Scientist: The target is a cupin from an unclassified Streptomyces: MTQEPVSLARALASFSDRWSPRIVTAVNDYDVRIAKVEGEHVWHVHDHTDEFFLVVEGELHIGLREPAGERTVVLPAGSVFTVPRGTEHKPYAPVPTAILMFEPTGTLTVGDRPGEIPDHVDATTGHALDPTPQPDDTLGS
The starting design is a 66-residue minibinder: DAIEFFRRILRYIFRKTPNPDDAFRQAYRYFRYRLRILREYGTPEEVEELKREFYAFIERERRRHQ

Here is the predicted structure of the unmutated complex.
Amino acid sequence: MTQEPVSLARALASFSDRWSPRIVTAVNDYDVRIAKVEGEHVWHVHDHTDEFFLVVEGELHIGLREPAGERTVVLPAGSVFTVPRGTEHKPYAPVPTAILMFEPTGTLTVGDRPGEIPDHVDATTGHALDPTPQPDDTLGS
Amino acid sequence: DAIEFFRRILRYIFRKTPNPDDAFRQAYRYFRYRLRILREYGTPEEVEELKREFYAFIERERRRHQ
């Protein structure tokens, strides 16, 4: 199969779930994932990989637990940020937000350490894109 | 317990992923990721335990989808 470009707008239109990343493409051993997010995720950590965030639309806040204490970084649309491995973090979106992530294939959304999985969090390694658009569920609505 | 968490995630994947092909793909990707970590940072016993648990789980799921 010949690779084709993936429209992020069309991909985002194809699902309505929050905190449930879809895989748009792969690069080497890494997924390129997109997600719609709003409200709080959970505190989690990836012990063996950095986690890259790019904000496509909206605004993402990332709480960070560092040796010096807790801080929050704010990512408006068009911003990028990498959470270093071993740093416990919690994404939060005060408004409907679309993000792109870049992380090793098989990375779990709730991190590497055992813990509770709240009902509002999708513990996944990323879902396949549904090719059927969802016209009534866009961040532009 | 790391192996109990692994089992819980596998069950979660199959419960929450309607498309069986996607569920199997996710399970294999999660297994390979965990296996790579254990091969580098874990013990041979942990590697073999993960392999046993995964393949037993996958075999049960394959029978359900036949």
How does it sit?

Colleague: Two helices lie against a site made mostly of loops. The first covers target Leu108 and the stretch from Pro114 to Ala123; the second reaches His48, Pro104 to Leu108, and Thr124 to Ala128. All structures and binding effects here are computed predictions, not measurements.

Scientist: Do arginine 8 to glutamine and tyrosine 12 to arginine, in the first helix, make a better or worse binder?

Colleague: A better one, as predicted, so both stay. Gln8 loses the hydrogen bond to target Gly115's backbone. Tyr12 bonded around target Val121 to Ala123, whereas Arg12 rests on Ile117 and bonds to the backbones of Pro118, Asp119 and Val121. Arginine's multiple donors plausibly suit this loop's carbonyls.

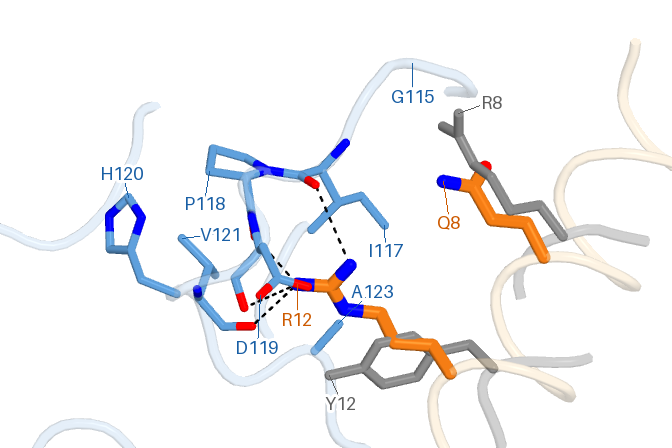
Tyrosine 12 to arginine and arginine 8 to glutamine near target Gly115 and Ile117 to Val121, with old side chains gray, new ones orange and target residues blue. Dashes in these pictures mark polar contacts in a single prediction; the description keeps to bonds found in a majority of the models.

Scientist: Is the candidate with proline 20 to valine and arginine 29 to alanine, in the second helix, predicted to bind more strongly?

Colleague: Yes, far more strongly, and it becomes the best design so far. Position 20 stays off the target. Ala29 gives up a salt bridge to target Asp31 and only grazes Thr105, Gly106 and Thr125. A small side chain may let the helix settle closer, though either mutation could be responsible.

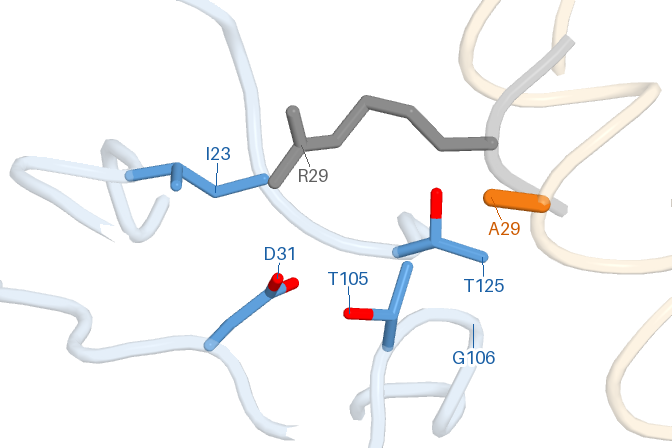
Arginine 29 to alanine near target Asp31, Thr105 and Thr125.

Scientist: Weaker or stronger: arginine 12 to leucine, arginine 25 to glutamine, glutamine 26 to asparagine and tyrosine 30 to methionine?

Colleague: Weaker, by prediction. Leu12 cannot hydrogen-bond to the target loop, and Gln25 loses target Gly126. Asn26 still bonds around target Thr125, and Met30 keeps tyrosine's contacts, so I suspect the lost arginines.

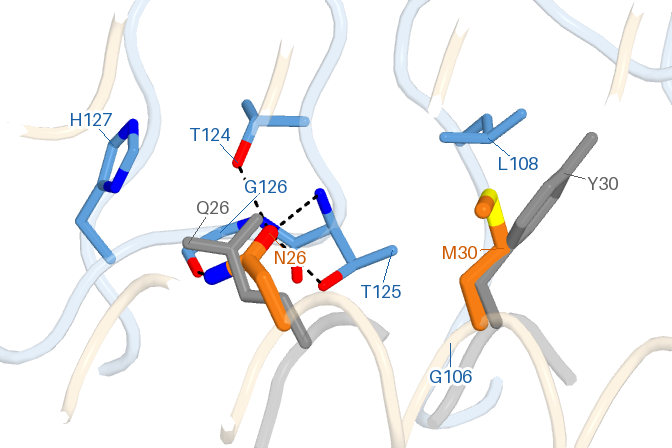
Glutamine 26 to asparagine and tyrosine 30 to methionine near target Leu108 and Thr124 to His127.

Scientist: Is the candidate with threonine 17 to leucine, glutamine 26 to arginine, tyrosine 30 to leucine and tyrosine 33 to serine predicted to be better?

Colleague: No, far worse, with no reliable placement on the target. Gln26 had bonded to target Thr124, Thr125 and His127, and Tyr33 had covered Pro104, Gly106 and Thr107. Disturbing both may be too much, but no new contacts can be read.

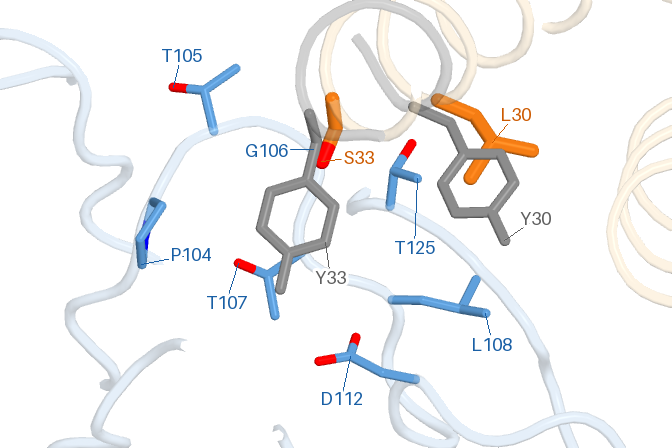
Tyrosine 33 to serine and tyrosine 30 to leucine near target Pro104 to Leu108.

Scientist: Tell me what lysine 16 to leucine and alanine 29 to arginine do to affinity.

Colleague: They lower predicted affinity sharply. Leu16 loses the salt bridge to target Asp119. Arg29 regains its bridge to target Asp31, but binder Asp22 lets go of target Ala128, hinting that bulk at 29 displaces the helix.

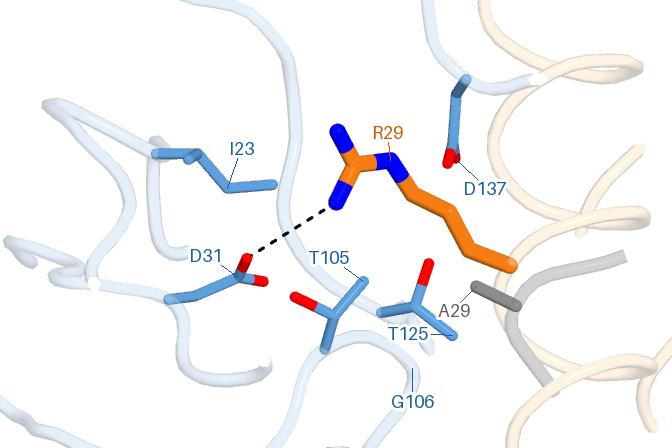
Alanine 29 to arginine near target Asp31 and Thr105.

Scientist: With isoleucine 9 to serine and lysine 16 to glutamate, does it hold on more tightly?

Colleague: Seemingly not; its modelled grip stays similar. Ser9 largely withdraws from target Leu108, while binder Ile13 moves against it. Glu16 loses target Asp119 and sits near the like-charged Asp122. The lysine's salt bridge thus looks dispensable, pointing toward Arg29 in the previous candidate.

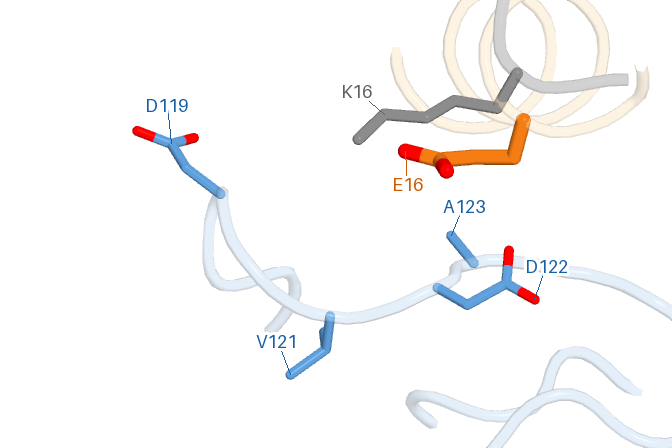
Lysine 16 to glutamate near target Asp119 and Asp122.

Scientist: Better or worse with glutamine 8 to arginine, proline 18 to lysine, tyrosine 30 to leucine and arginine 32 to tyrosine?

Colleague: Predicted better, making this the best design so far. Arg8 recovers target Gly115's backbone. Leu30 keeps target Thr125 but leaves Leu108, and binder Asp22 gains a bond to target His127. Lys18, in the connecting loop, and Tyr32 make no lasting contact. Credit cannot be divided among them.

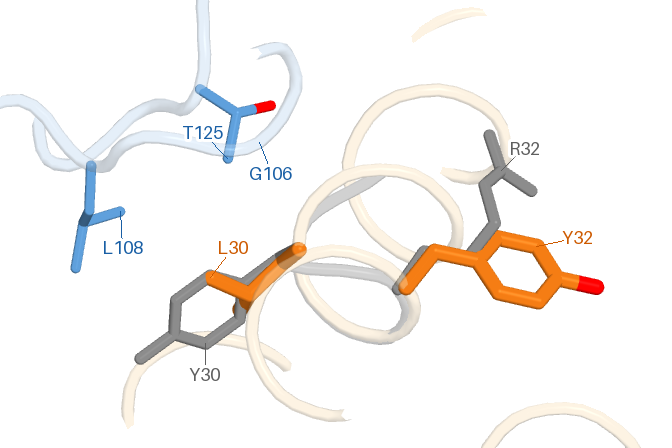
Tyrosine 30 to leucine and arginine 32 to tyrosine, with target Gly106, Leu108 and Thr125.

Scientist: Is binding predicted to strengthen with aspartate 22 to serine, alanine 29 to leucine, tyrosine 33 to glutamine and tyrosine 41 to phenylalanine?

Colleague: No, it appears much weaker. Ser22 loses the bonds to target His127 and Ala128, Leu29 puts bulk against Thr105, and Gln33 bonds to Thr107 but uncovers Pro104. Phe41 still meets target His48, making it the least likely cause.

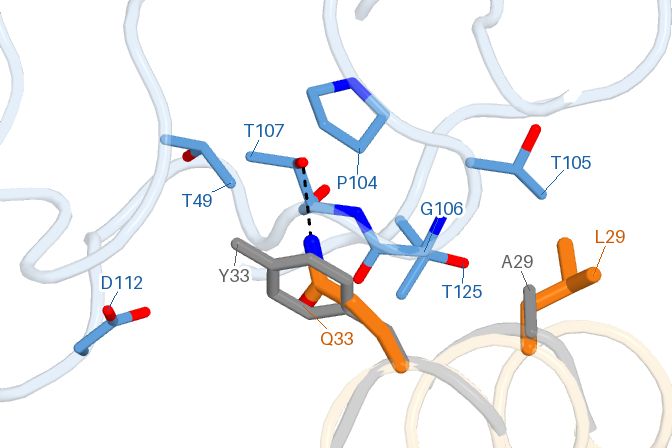
Tyrosine 33 to glutamine and alanine 29 to leucine near target Pro104 to Thr107.

Scientist: Weaker or stronger: glutamine 26 to leucine with alanine 29 to histidine?

Colleague: Far weaker in the prediction. Leu26 lacks the amide that bonded to target Thr124 and His127, and His29 presses against Thr105. Binder Asp22 also loses its bonds, suggesting that the helix's polar anchor is disrupted.

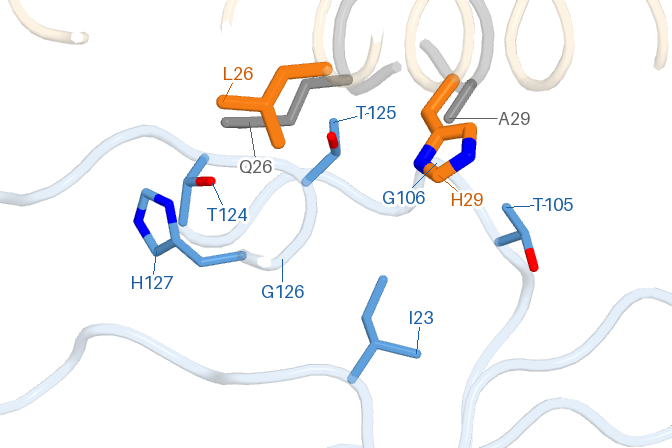
Glutamine 26 to leucine and alanine 29 to histidine near target Thr105 and Thr124 to His127.

Scientist: Do isoleucine 13 to threonine and aspartate 21 to threonine give the better predicted binder?

Colleague: No, a comparable one. Position 13 just brushes target Ala123 either way. Thr21, previously a position without contacts, bonds to target Asp136, but binder Asp22 and Gln26 each give up a bond, perhaps cancelling the gain.

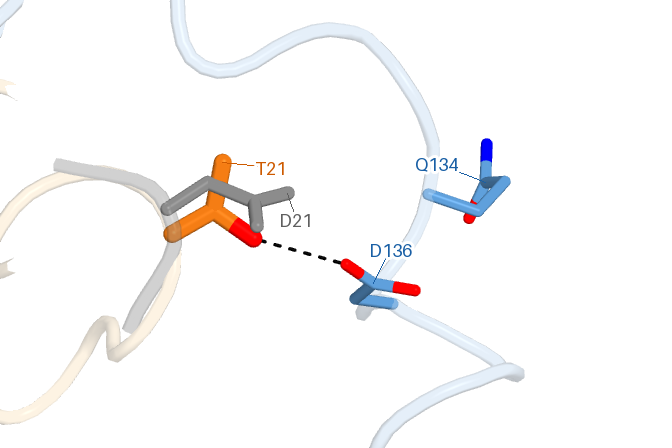
Aspartate 21 to threonine near target Gln134 and Asp136.

Scientist: What do alanine 29 to serine and tyrosine 33 to tryptophan do to affinity?

Colleague: They leave predicted affinity about unchanged. Ser29 stays small and bonds to target Thr125. Trp33 still covers target Pro104 and Gly106, trading Thr107 for His48 and Thr49. Preserving a small residue and a flat ring seems sufficient.

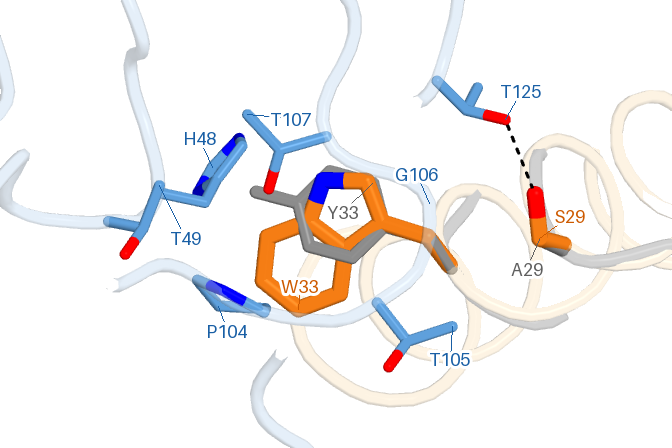
Tyrosine 33 to tryptophan and alanine 29 to serine near target His48, Pro104 and Thr125.

Scientist: Does it hold on more tightly with arginine 25 to proline and arginine 34 to valine?

Colleague: Seemingly not; its modelled grip loosens drastically, leaving no dependable pose. Both arginines only skimmed the target, so contacts explain little. Proline lacks a backbone hydrogen-bond donor and may distort the second helix.

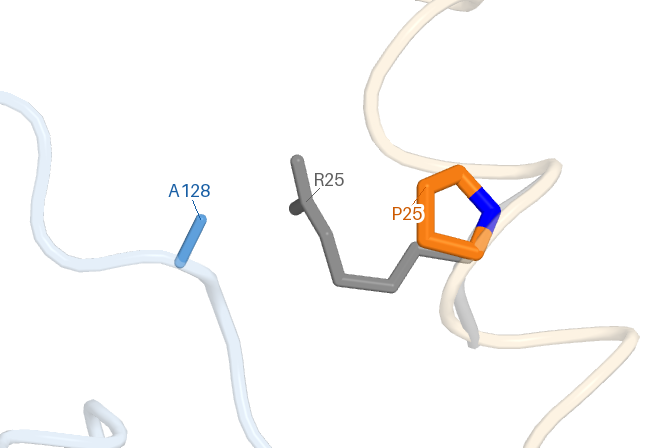
Arginine 25 to proline near target Ala128, overlaid on the earlier design's pose.

Scientist: Would you assess phenylalanine 5 to tyrosine with aspartate 21 to glutamate as better or worse?

Colleague: Neither; it is predicted comparable. Tyr5 keeps the ring against target Leu108, Arg113 and Pro114, leaves Ile117, and bonds to Gly111's backbone. Glu21 stays clear of the target. The added hydroxyl brings no evident benefit.

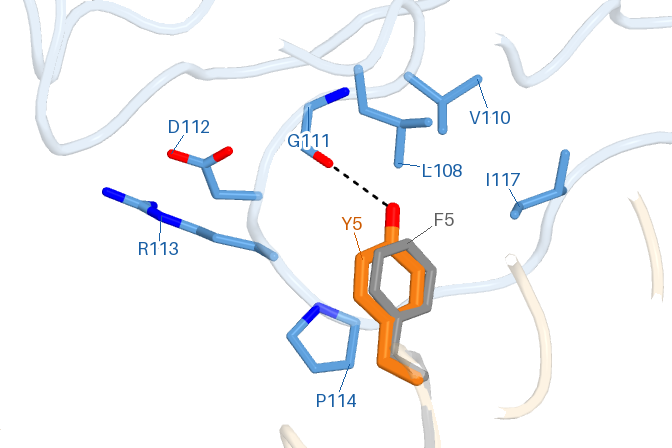
Phenylalanine 5 to tyrosine near target Leu108, Gly111 and Pro114.

Scientist: Is arginine 8 to aspartate with glutamine 26 to lysine predicted to bind more strongly?

Colleague: No, more weakly. Asp8 loses target Gly115, and binder Arg12 loses its backbone bonds, possibly because the nearby acid diverts it. Lys26, which can only donate hydrogen bonds, keeps target His127 but loses Thr124 and Thr125.

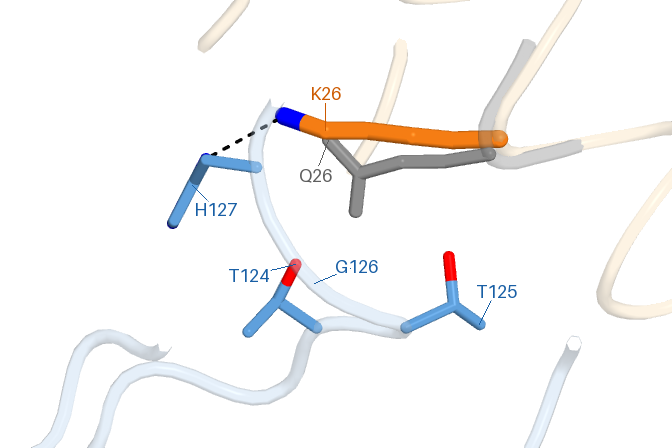
Glutamine 26 to lysine near target Thr124 to His127.

Scientist: Weaker or stronger: arginine 8 to phenylalanine, arginine 12 to leucine, arginine 34 to alanine and arginine 36 to glutamine?

Colleague: Predicted far weaker, with no trustworthy placement. This removes the donors to the target's Gly115 to Val121 loop and binder Arg36's salt bridge to target Asp29. Shedding so much positive charge probably suits this acidic site poorly.

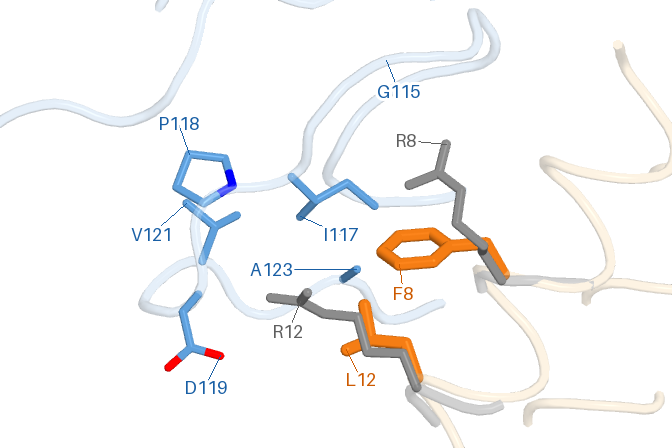
Arginine 12 to leucine and arginine 8 to phenylalanine near target Gly115 to Val121, overlaid on the earlier design's pose.

Scientist: Is the candidate with arginine 8 to glutamine, isoleucine 9 to lysine, asparagine 19 to proline and tyrosine 33 to valine predicted to be better?

Colleague: No, far worse, and its pose is uncertain. Gln8 was tolerated earlier. Lys9 could put charge against target Leu108, Val33 lacks the ring that covered Pro104, and Pro19 may reshape the binder's loop. Any might contribute.

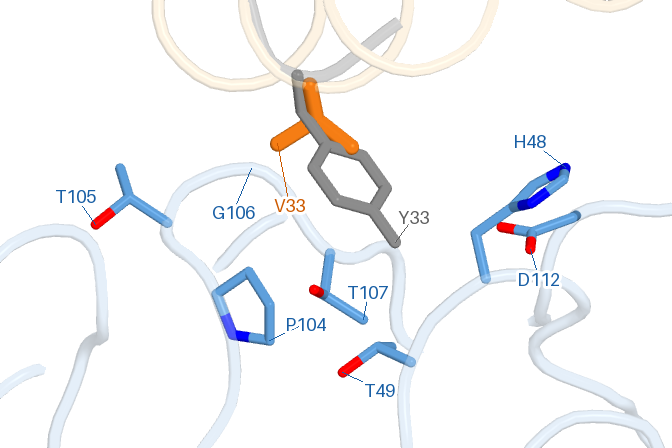
Tyrosine 33 to valine near target Pro104 to Thr107, overlaid on the earlier design's pose.

Scientist: Tell me what arginine 8 to glycine and leucine 30 to tyrosine do to affinity.

Colleague: They lower it, in the prediction. Gly8 loses target Gly115 and may loosen the first helix. Tyr30 adds target Leu108 to its Thr125 contact, but the pair still fares worse.

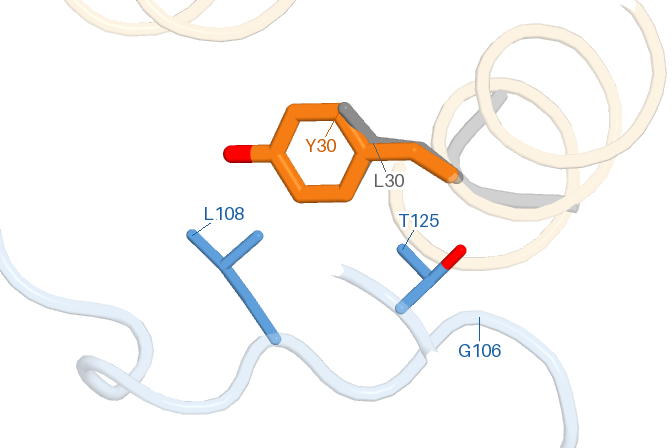
Leucine 30 to tyrosine near target Leu108 and Thr125.

Scientist: Does it hold on more tightly with arginine 7 to lysine, lysine 18 to proline, aspartate 22 to glutamate and leucine 30 to tyrosine?

Colleague: Seemingly not; its predicted grip loosens. Binder positions 7 and 18 remain off the interface. The longer Glu22 keeps target Ala128 but loses His127, while Tyr30 again reaches Leu108.

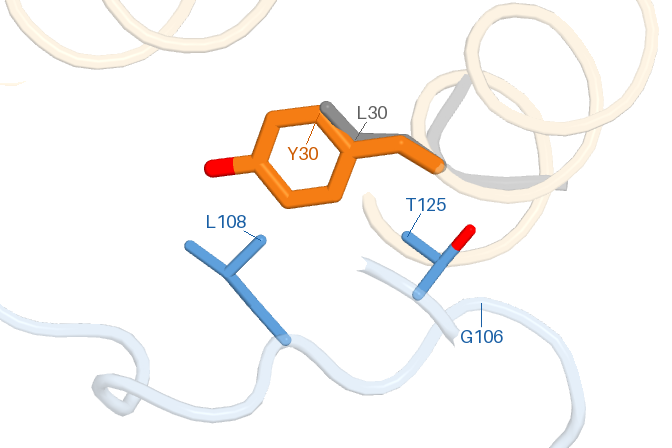
Leucine 30 to tyrosine beside target Gly106, Leu108 and Thr125.

Scientist: Better or worse with just aspartate 22 to glutamate and leucine 30 to tyrosine?

Colleague: Predicted worse, with the same contacts at both positions, so the mutations at 7 and 18 are not needed for the decline. Tyr30 recurs in these weaker candidates, suggesting that leucine fits better, although Glu22's loss of target His127 may also matter.

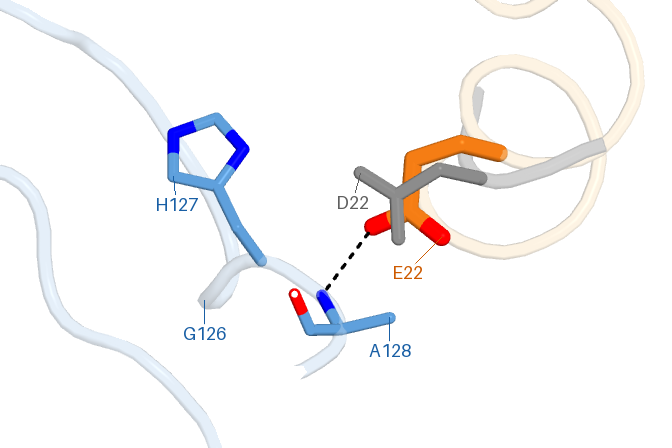
Aspartate 22 to glutamate near target His127 and Ala128.

Scientist: Which design is best overall?

Colleague: The one carrying Arg12, Lys18, Val20, Ala29, Leu30 and Tyr32, predicted to bind far better than the start, with a confidently modelled interface: DAIEFFRRILRRIFRKTKNVDDAFRQAYALFYYRLRILREYGTPEEVEELKREFYAFIERERRRHQ

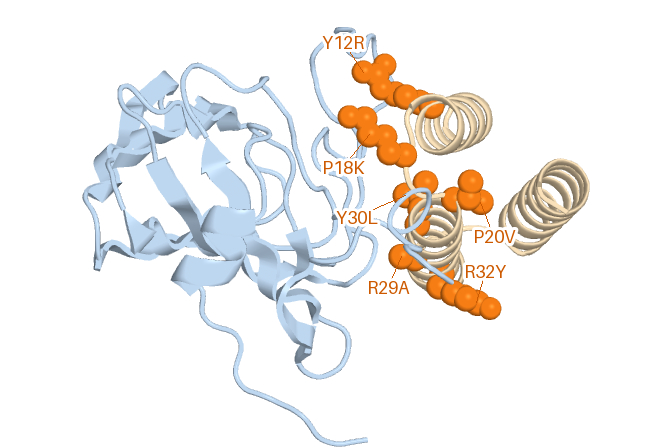
The final complex, with the target pale blue, the binder pale orange and side chains that differ from the start as orange spheres.

Scientist: So what does this target want from a binder?

Colleague: On the first helix, the predictions favor an aromatic ring at 5 against target Leu108 and Pro114, with arginines at 8 and especially 12 bonding to the loop backbone from Gly115 to Val121. On the second, they favor Asp22 and Gln26 bonding along target Thr124 to Ala128, alanine or serine at 29, leucine at 30 against Thr125, and a large ring at 33 over Pro104 and Gly106. Binder Arg36 pairs with target Asp29, while Ile37 and Tyr41 meet His48.

Since the mutations come in groups, these preferences are inferences. The predictions argue against bulk at 29, replacing Gln26, losing the ring at 33, stripping the interface arginines and placing proline within the second helix. An added hydrogen bond or salt bridge does not by itself promise stronger predicted binding.